# Side-chain replacements in a minibinder against ALG13

The target is the UDP-N-acetylglucosamine transferase subunit ALG13 from Rhizobiaceae, or possibly one domain of it.

Target sequence: MIFVTVGSVMPFNRLIETMDRWAAARPEVKVFAQIGGGDEPHHMRWARSVTPAEFADLVAKSTIIVAHAGMGSIISAAEAGKTIVILPRFASLKEHTTDHQVHTAKRFMDRPGIHVAMSDNELPEAIDAAMSSVGAAHQLLPRTAPDAFVARIRAVLLSGASARQSNQS

Starting binder: MKYTKEQLKDMVVEGFILMFDELIELGEENEEALEEIEEELEEFFTTIQALFSEEELLEILKKMAEIYKKRQ

Structure prediction before any mutation:
Amino acid sequence: MIFVTVGSVMPFNRLIETMDRWAAARPEVKVFAQIGGGDEPHHMRWARSVTPAEFADLVAKSTIIVAHAGMGSIISAAEAGKTIVILPRFASLKEHTTDHQVHTAKRFMDRPGIHVAMSDNELPEAIDAAMSSVGAAHQLLPRTAPDAFVARIRAVLLSGASARQSNQS
Amino acid sequence: MKYTKEQLKDMVVEGFILMFDELIELGEENEEALEEIEEELEEFFTTIQALFSEEELLEILKKMAEIYKKRQ
Repeated sequence: MIFVTVGSVMPFNRLIETMDRWAAARPEVKVFAQIGGGDEPHHMRWARSVTPAEFADLVAKSTIIVAHAGMGSIISAAEAGKTIVILPRFASLKEHTTDHQVHTAKRFMDRPGIHVAMSDNELPEAIDAAMSSVGAAHQLLPRTAPDAFVARIRAVLLSGASARQSNQS
Repeated sequence: MKYTKEQLKDMVVEGFILMFDELIELGEENEEALEEIEEELEEFFTTIQALFSEEELLEILKKMAEIYKKRQ
């Protein structure tokens, strides 16, 4: 299951609409979205708000989290050991009055398990990368070829570059 | 993948520093922007209160105080 969250009551329709289109193309994938004051999606289950207990349960049940670039979502995912994909609100799109979420996204974009999409166009690719990183931990016999990005990472690993270093397993 | 508790505390400190520095820079000129950042800060406080013990929260505050002391 994918858990989508916009954080507070503030709408984030760009995130929700992009996720709704993504989910429409993948009806086998369960998606639950906390949407705040936003427009209602058509291809995802949703609620406007969740309690702290519901939020913790959704995080625990998720394969990945897709969120606004809020520190609450980032820390909750990190504490739970969950991969998160973040999309920041932009002042230029009138989603916030400042770019503070962009600063947050840039500060944490280099951290393990945190993937950043800087536009809605980048969001599907960031989701695919996040899903592949989780799946690679469990894969023994992949039938569906990973995208070119994941295949390139595997090619580097098969060259033995990481195996030459002190391996901590 | 899983972060250690120390790594999580450092991430929390970094998040607070980012938001507090932005609040200080904005001053009182942009009341709507201040309210938006303060709302995210309140949500962040609620989250960390659920995830950390009182002792761990005190360590976070000490780390923040050390950072601001060094900026003087």

All structures and binding effects here are predicted from modelled interfaces, not measured.

## 1. Glu43Lys and Phe44Ala

The starting binder is the first template, the design each mutant is built from and compared with. In its second helix, Glu43 touches target Ser8, and Phe44 rests against target Met71 and Ile75. Modelling suggests that with both replacements the binder loses much of its affinity, so the template stays. The binder shifts, Lys43 hydrogen-bonds to the target's Gly7 backbone, and Ala44 reaches only Met71. Uncovering hydrophobic surface is a plausible cost, though either replacement could be responsible.

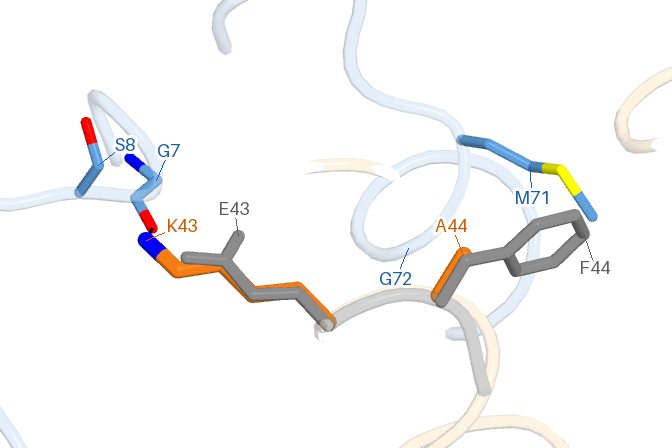
Phe44Ala and Glu43Lys near target Gly7, Ser8, Met71 and Gly72, with old side chains gray, new ones orange and target residues blue. These views use one predicted model apiece and draw its polar contacts as dashes; the text counts only contacts that most of the models share.

## 2. Glu36Gln and Phe44Trp

Binder Glu36 touches target Met10 and His96 and hydrogen-bonds to Thr97, including its backbone; Phe44 covers target Met71 and Ile75. This mutant is predicted to associate far less readily than the template and is dropped. No reliable binding arrangement emerges, so tryptophan's bulk and the lost charge remain only candidate explanations.

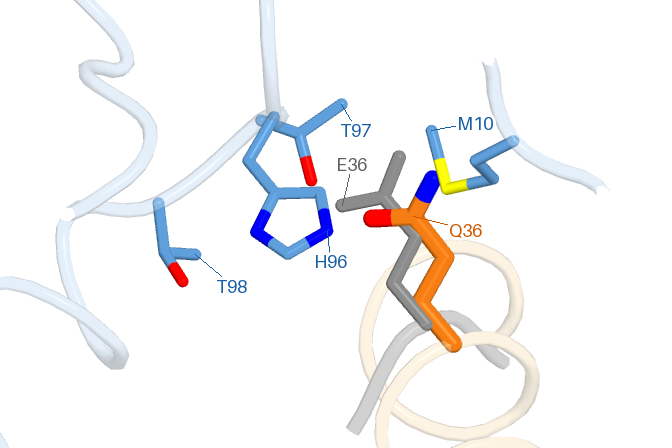
Glu36Gln, overlaid on the earlier pose, near target Met10, His96, Thr97 and Thr98.

## 3. Lys2Tyr and Glu25Ala

Lys2, in the binder's N-terminal loop, only grazes target Glu79 and Gly81, while Glu25 in the first helix has no persistent partner. With these replacements, engagement will likely be enhanced, and the mutant becomes the template. Tyr2 lies against target Gly81, Pro112 and Gly113 and hydrogen-bonds to Thr83; Ala25 stays unengaged. The pose shifts, and binder Glu22 gains a hydrogen bond to target His103. A flat ring plausibly suits this glycine- and proline-lined surface, although its effect is not isolated.

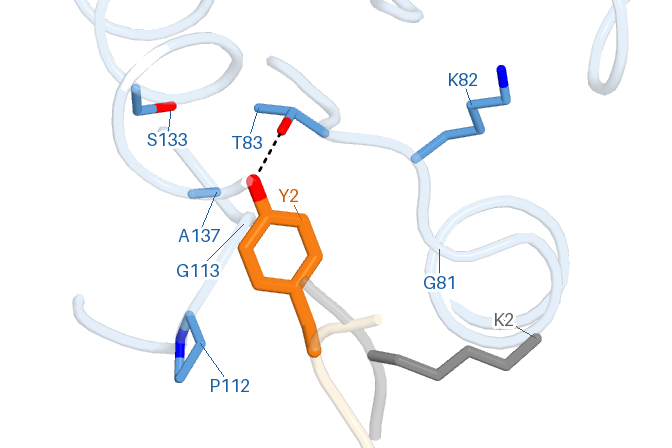
Lys2Tyr near target Gly81, Thr83, Pro112 and Gly113, with the old binder overlaid on the new pose.

## 4. Met19Tyr and Lys70Ala

Met19 in the binder's first helix touches target Met71, whereas Lys70 in the third helix makes no lasting contact. The pair is predicted to boost binding, and both are carried forward. Tyr19 keeps the Met71 contact and adds a hydrogen bond to its backbone, while binder Leu18 gains target Thr104. With Ala70 unengaged, tyrosine's combination of ring and hydroxyl is the likelier contributor.

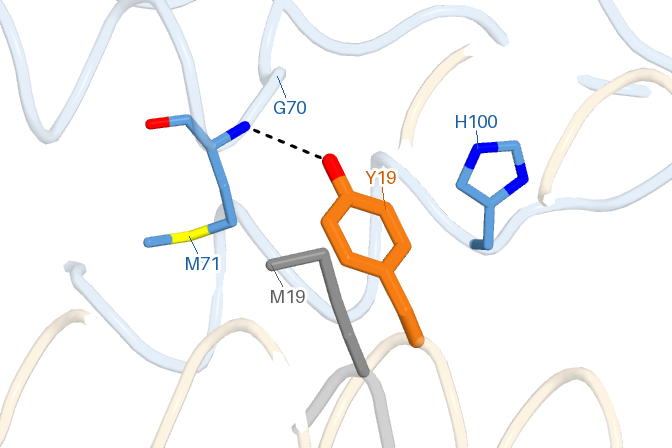
Met19Tyr beside target Gly70, Met71 and His100.

## 5. Glu22Ser and Ala33Tyr

Binder Glu22 touches target His100 and hydrogen-bonds to His103, and Ala33 in the second helix sits against target Thr97. For this mutant, predicted binding is much lower, and the template stands. Ser22 loses the hydrogen bond, Tyr33 meets target Thr98, and the shifted binder picks up target Ile153, Arg154 and Leu157. Serine may be too short to reach the histidines, and tyrosine may crowd the threonine loop.

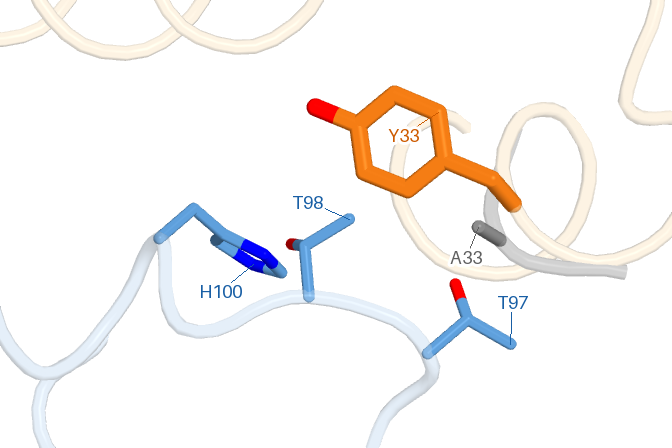
Ala33Tyr near target Thr97, Thr98 and His100, with the old binder overlaid on the new pose.

## 6. Tyr2Asn and Asn30Thr

Binder Tyr2 contacts target Gly81, Thr83, Pro112 and Gly113; Asn30, in a binder loop, just brushes target Thr97. The predicted consequence is weakened binding, so neither replacement is kept. Asn2 retains only a faint contact with Gly81, and Thr30 has no regular partner. A small polar residue probably offers this patch too little nonpolar surface.

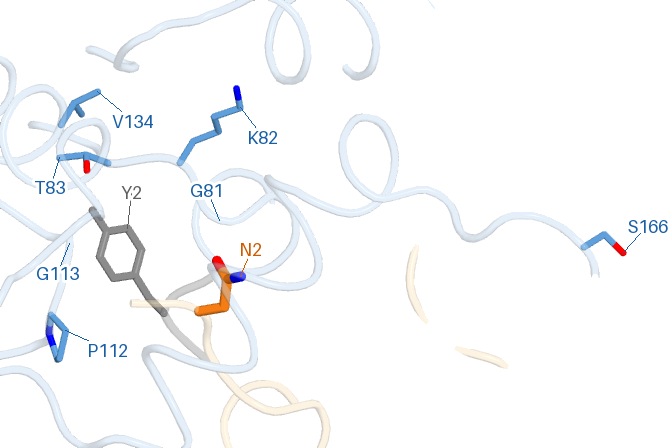
Tyr2Asn near target Gly81, Thr83, Pro112 and Gly113.

## 7. Tyr2Ile and Glu40Asp

Binder Tyr2 covers the target's Pro112 patch, and Glu40 in the second helix hydrogen-bonds to target His100 and Gln101. Modelling suggests that the mutant roughly retains its affinity, and the template is unchanged. Ile2 only skims the patch, but Asp40 keeps both hydrogen bonds. In a shifted pose, binder Glu43 bonds to target His68 and Gly72, while Phe44 leaves target Ile75. A shorter carboxylate appears sufficient, and the new contacts may offset the losses.

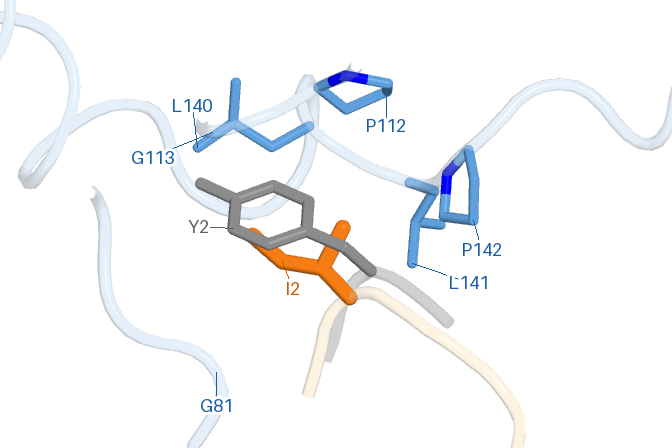
Tyr2Ile near target Gly81, Pro112 and Gly113, with the old binder overlaid on the new pose.

## 8. Glu14Gln and Ile37Gln

Glu14 in the binder's first helix forms salt bridges with target Arg107 and Arg111 and touches Phe108. Ile37 in the second helix leans on target His100. The mutant is expected to associate far less readily and is set aside. Gln14 keeps only a hydrogen bond to Arg111, while Gln37 stays against His100 and bonds to target Thr98. Removing the charge opposite two arginines is probably costly, but the lost hydrophobic isoleucine may also matter.

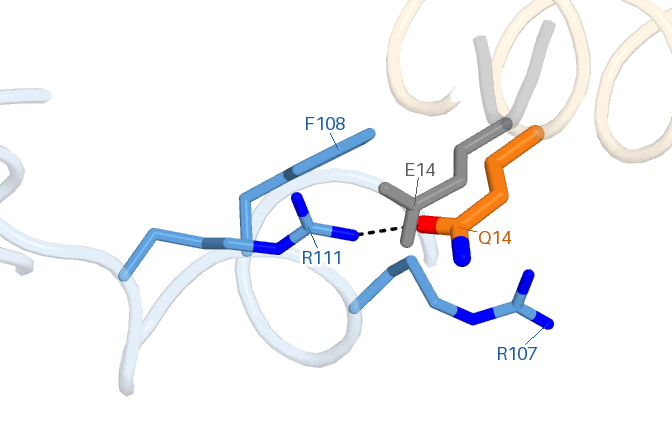
Glu14Gln facing target Arg107, Phe108 and Arg111.

## 9. Gln7Phe and Glu36Asn

Gln7 in the binder's first helix has no stable target contact, while Glu36 grips the target loop at His96 and Thr97 and touches Met10. With these replacements, engagement will likely be impaired, so the template stays. Phe7 finds no partner. Asn36 preserves the Thr97 hydrogen bonds but loses Met10, and binder Tyr2 loses most of its contacts. Glutamate's charge may matter, since both amides tried at position 36 belong to poorer mutants.

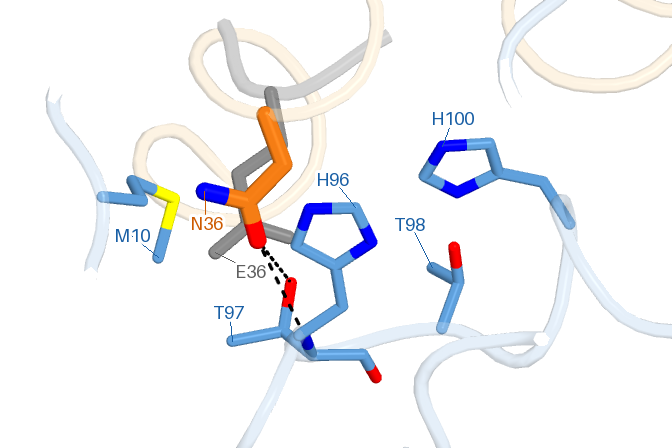
Glu36Asn near target Met10, His96, Thr97, Thr98 and His100.

## 10. Tyr3Asn and Phe44Asn

Tyr3, in the binder's N-terminal loop, touches target Ala78 and Pro112 and hydrogen-bonds to the Pro112 backbone. Binder Phe44 lies on target Met71 and Ile75. These replacements sharply reduce predicted binding and are discarded. The asparagines bond to the target backbone at Ala78 and Gly72, respectively, but give up Pro112 and Ile75, and the pose moves. New hydrogen bonds seem a poor exchange for two aromatic rings on nonpolar surface.

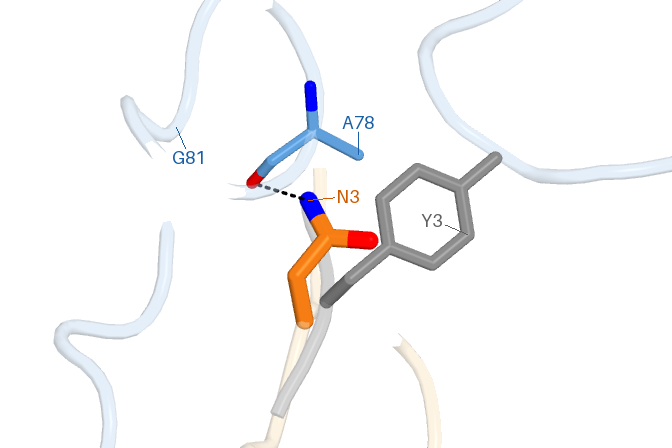
Tyr3Asn near target Ala78 and Gly81, with the old binder overlaid on the new pose.

## 11. Tyr2Phe and Glu40Arg

Binder Tyr2 lies on the target's Pro112 patch and bonds to Thr83, while Glu40 bonds to target His100 and Gln101. For this pair, computed binding is far lower, and the template remains. The binder shifts, leaving Phe2 with only target Gly81 and Arg40 with neither hydrogen bond. Since aspartate kept both bonds, arginine's length and reversed charge are the stronger suspects.

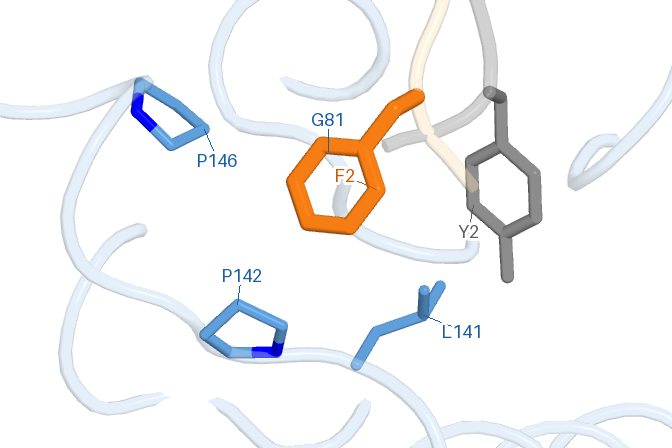
Tyr2Phe near target Gly81, Leu141, Pro142 and Pro146, with the old binder overlaid on the new pose.

## 12. Tyr3Leu and Ile37Gln

Binder Tyr3 spans target Ala78 and Pro112, and Ile37 touches target His100. The expected consequence is greatly weakened binding, so the mutant is dropped. In the altered pose, Leu3 scarcely reaches Ala78, Gln37 only grazes target Thr98 and His100, and binder Tyr2 loses most of its patch. Hydrophobicity alone may not suffice at position 3, though Ile37Gln also appeared in an earlier, much poorer mutant.

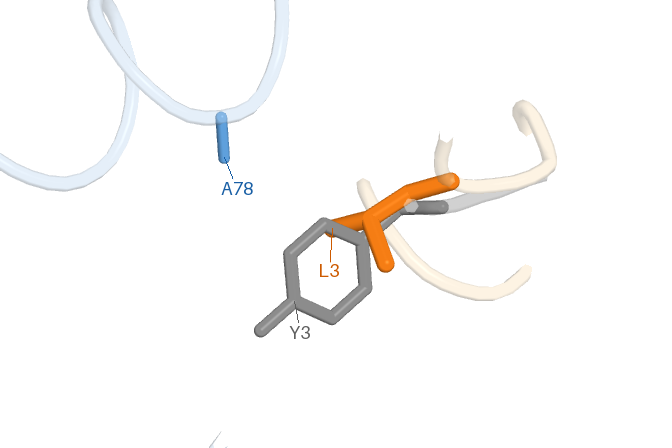
Tyr3Leu near target Ala78, with the old binder overlaid on the new pose.

## 13. Met1Ser and Val12Ala

The binder's terminal Met1 touches target Arg154 in this template, and Val12 in the first helix meets target Ile75. Modelling suggests that the binder gains affinity, and the mutant becomes the template. Ser1 has no lasting contact and Ala12 hardly reaches Ile75, but binder Ile48 now settles against it. The smaller residue at position 12 may let the second helix close in, although the contacts do not clearly explain the gain.

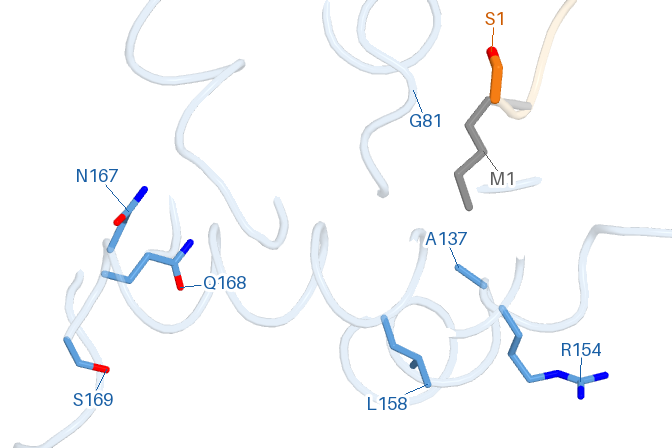
Met1Ser with target Gly81, Ala137, Arg154 and Leu158 among the surrounding residues.

## 14. Tyr2Phe and Thr47Ala

Binder Tyr2 covers the target's Pro112 patch and bonds to Thr83; Thr47 in the second helix lightly touches target Gly72, Ile75 and Ser76. The mutant is predicted to associate about as readily as the template, which is retained. Phe2 loses the hydrogen bond but keeps the patch and adds target Lys82, while Ala47 remains marginal. The hydroxyl seems dispensable, pointing further toward Glu40Arg as the problem in mutant 11.

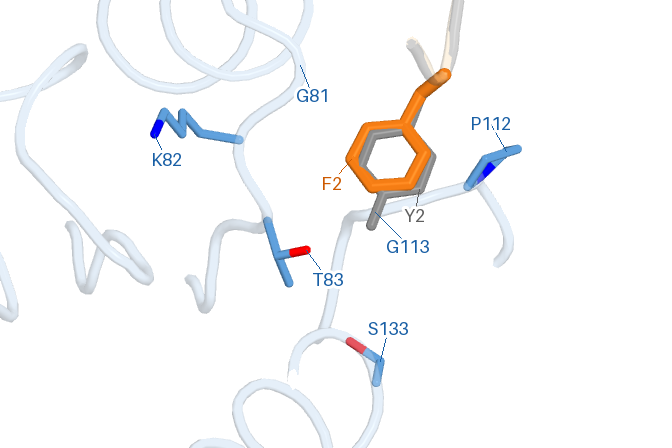
Tyr2Phe near target Gly81, Lys82, Thr83, Pro112 and Gly113.

## 15. Tyr3Phe and Glu22Ser

Binder Tyr3 hydrogen-bonds to the target's Pro112 backbone, and Glu22 to target His103. With both replaced, engagement will likely be impaired, so neither is kept. Phe3 still touches target Ala78 and Pro112 and adds Arg111, while Ser22 only skims target His100. Both hydrogen bonds disappear, and either loss could explain the decline.

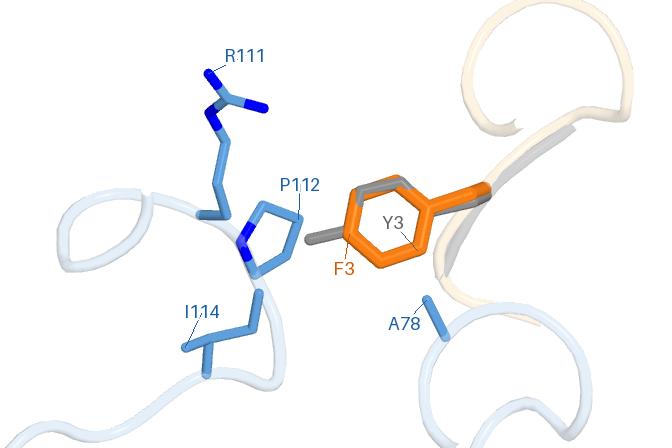
Tyr3Phe among target Ala78, Arg111, Pro112 and Ile114.

## 16. Leu8Glu and Glu14Arg

In the binder's first helix, Leu8 rests on target Ala78 and Glu79, and Glu14 pairs with target Arg107 and Arg111. The replacements are predicted to reduce binding severely and are discarded. The model cannot place this mutant with any certainty. Repulsion is a reasonable inference, since each replacement would bring like charges together.

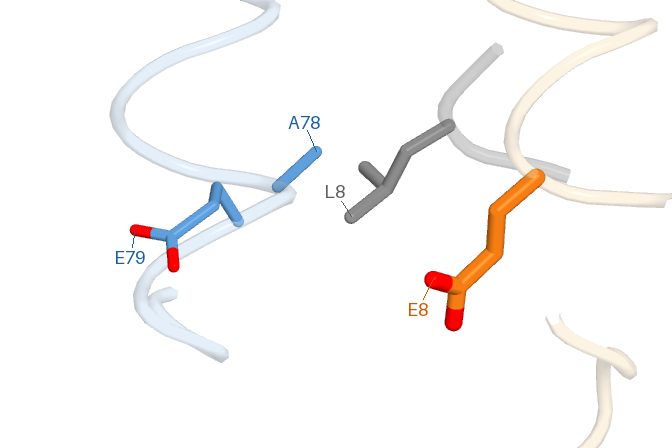
Leu8Glu, overlaid on the earlier pose, near target Ala78 and Glu79.

## 17. Ala70Glu and Arg71Lys

Neither Ala70 nor Arg71, in the binder's third helix, makes regular contact with the target. For this mutant, predicted binding is essentially steady, and the template stays. The new residues are equally unengaged, which probably explains why an added charge matters so little.

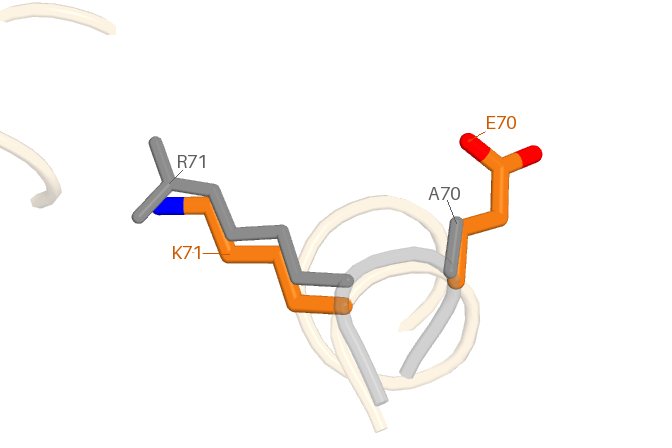
Ala70Glu and Arg71Lys, with no target residue close enough to be drawn.

## 18. Glu39Thr and Thr47His

In the binder's second helix, Glu39 brushes target Ser8 and Val9, and Thr47 brushes target Gly72, Ile75 and Ser76. The modelled consequence is roughly preserved binding, and the template is kept. Thr39 remains peripheral, while His47 touches target Phe55 and Gly72 and hydrogen-bonds to Ser76. The contacts do not reveal why these additions bring no clear gain.

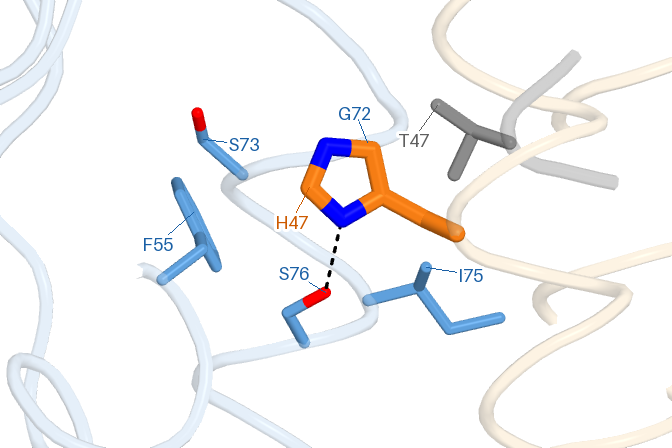
Thr47His near target Phe55, Gly72, Ser73, Ile75 and Ser76.

## What the target wants from a binder

The best design is mutant 13, carrying Met1Ser, Lys2Tyr, Val12Ala, Met19Tyr, Glu25Ala and Lys70Ala. It is predicted to bind far better than the starting binder, with a confidently modelled interface.

Final binder: SYYTKEQLKDMAVEGFILYFDELIALGEENEEALEEIEEELEEFFTTIQALFSEEELLEILKKMAEIYKARQ

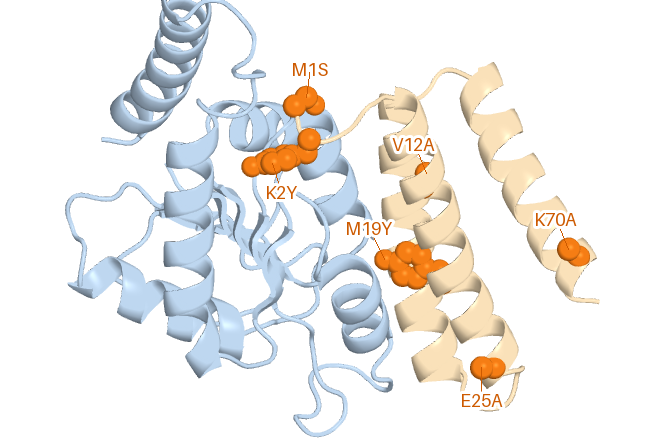
The final complex, with the target pale blue, the binder pale orange and side chains that differ from the start as orange spheres.

Because replacements came in pairs, preferences at single positions are inferences. The predictions favor hydrophobic cover for the target helix bearing Met71, Ile75 and Ala78, supplied by binder Leu8, Met11, Phe44, Ile48 and Leu51. Alanine suffices at position 12, and Tyr19 adds a hydrogen bond to the target's Met71 backbone. Around target Pro112, they favor tyrosine at binder position 3 and an aromatic ring at position 2, where isoleucine was also tolerated in one pairing.

On the polar side, they favor binder carboxylates: Glu14 opposite target Arg107 and Arg111, Glu22 at His103, Glu36 at Thr97, and glutamate or aspartate at position 40 for His100 and Gln101. Binder Ile37 supplies a nonpolar contact with target His100.

The predictions argue against neutralizing or reversing these charges, putting an acid at position 8, making position 37 polar, or exchanging Tyr3 or Phe44 for the alternatives tried. Binder positions 39, 47, 70 and 71 appear tolerant, and extra contacts alone do not guarantee better predicted binding.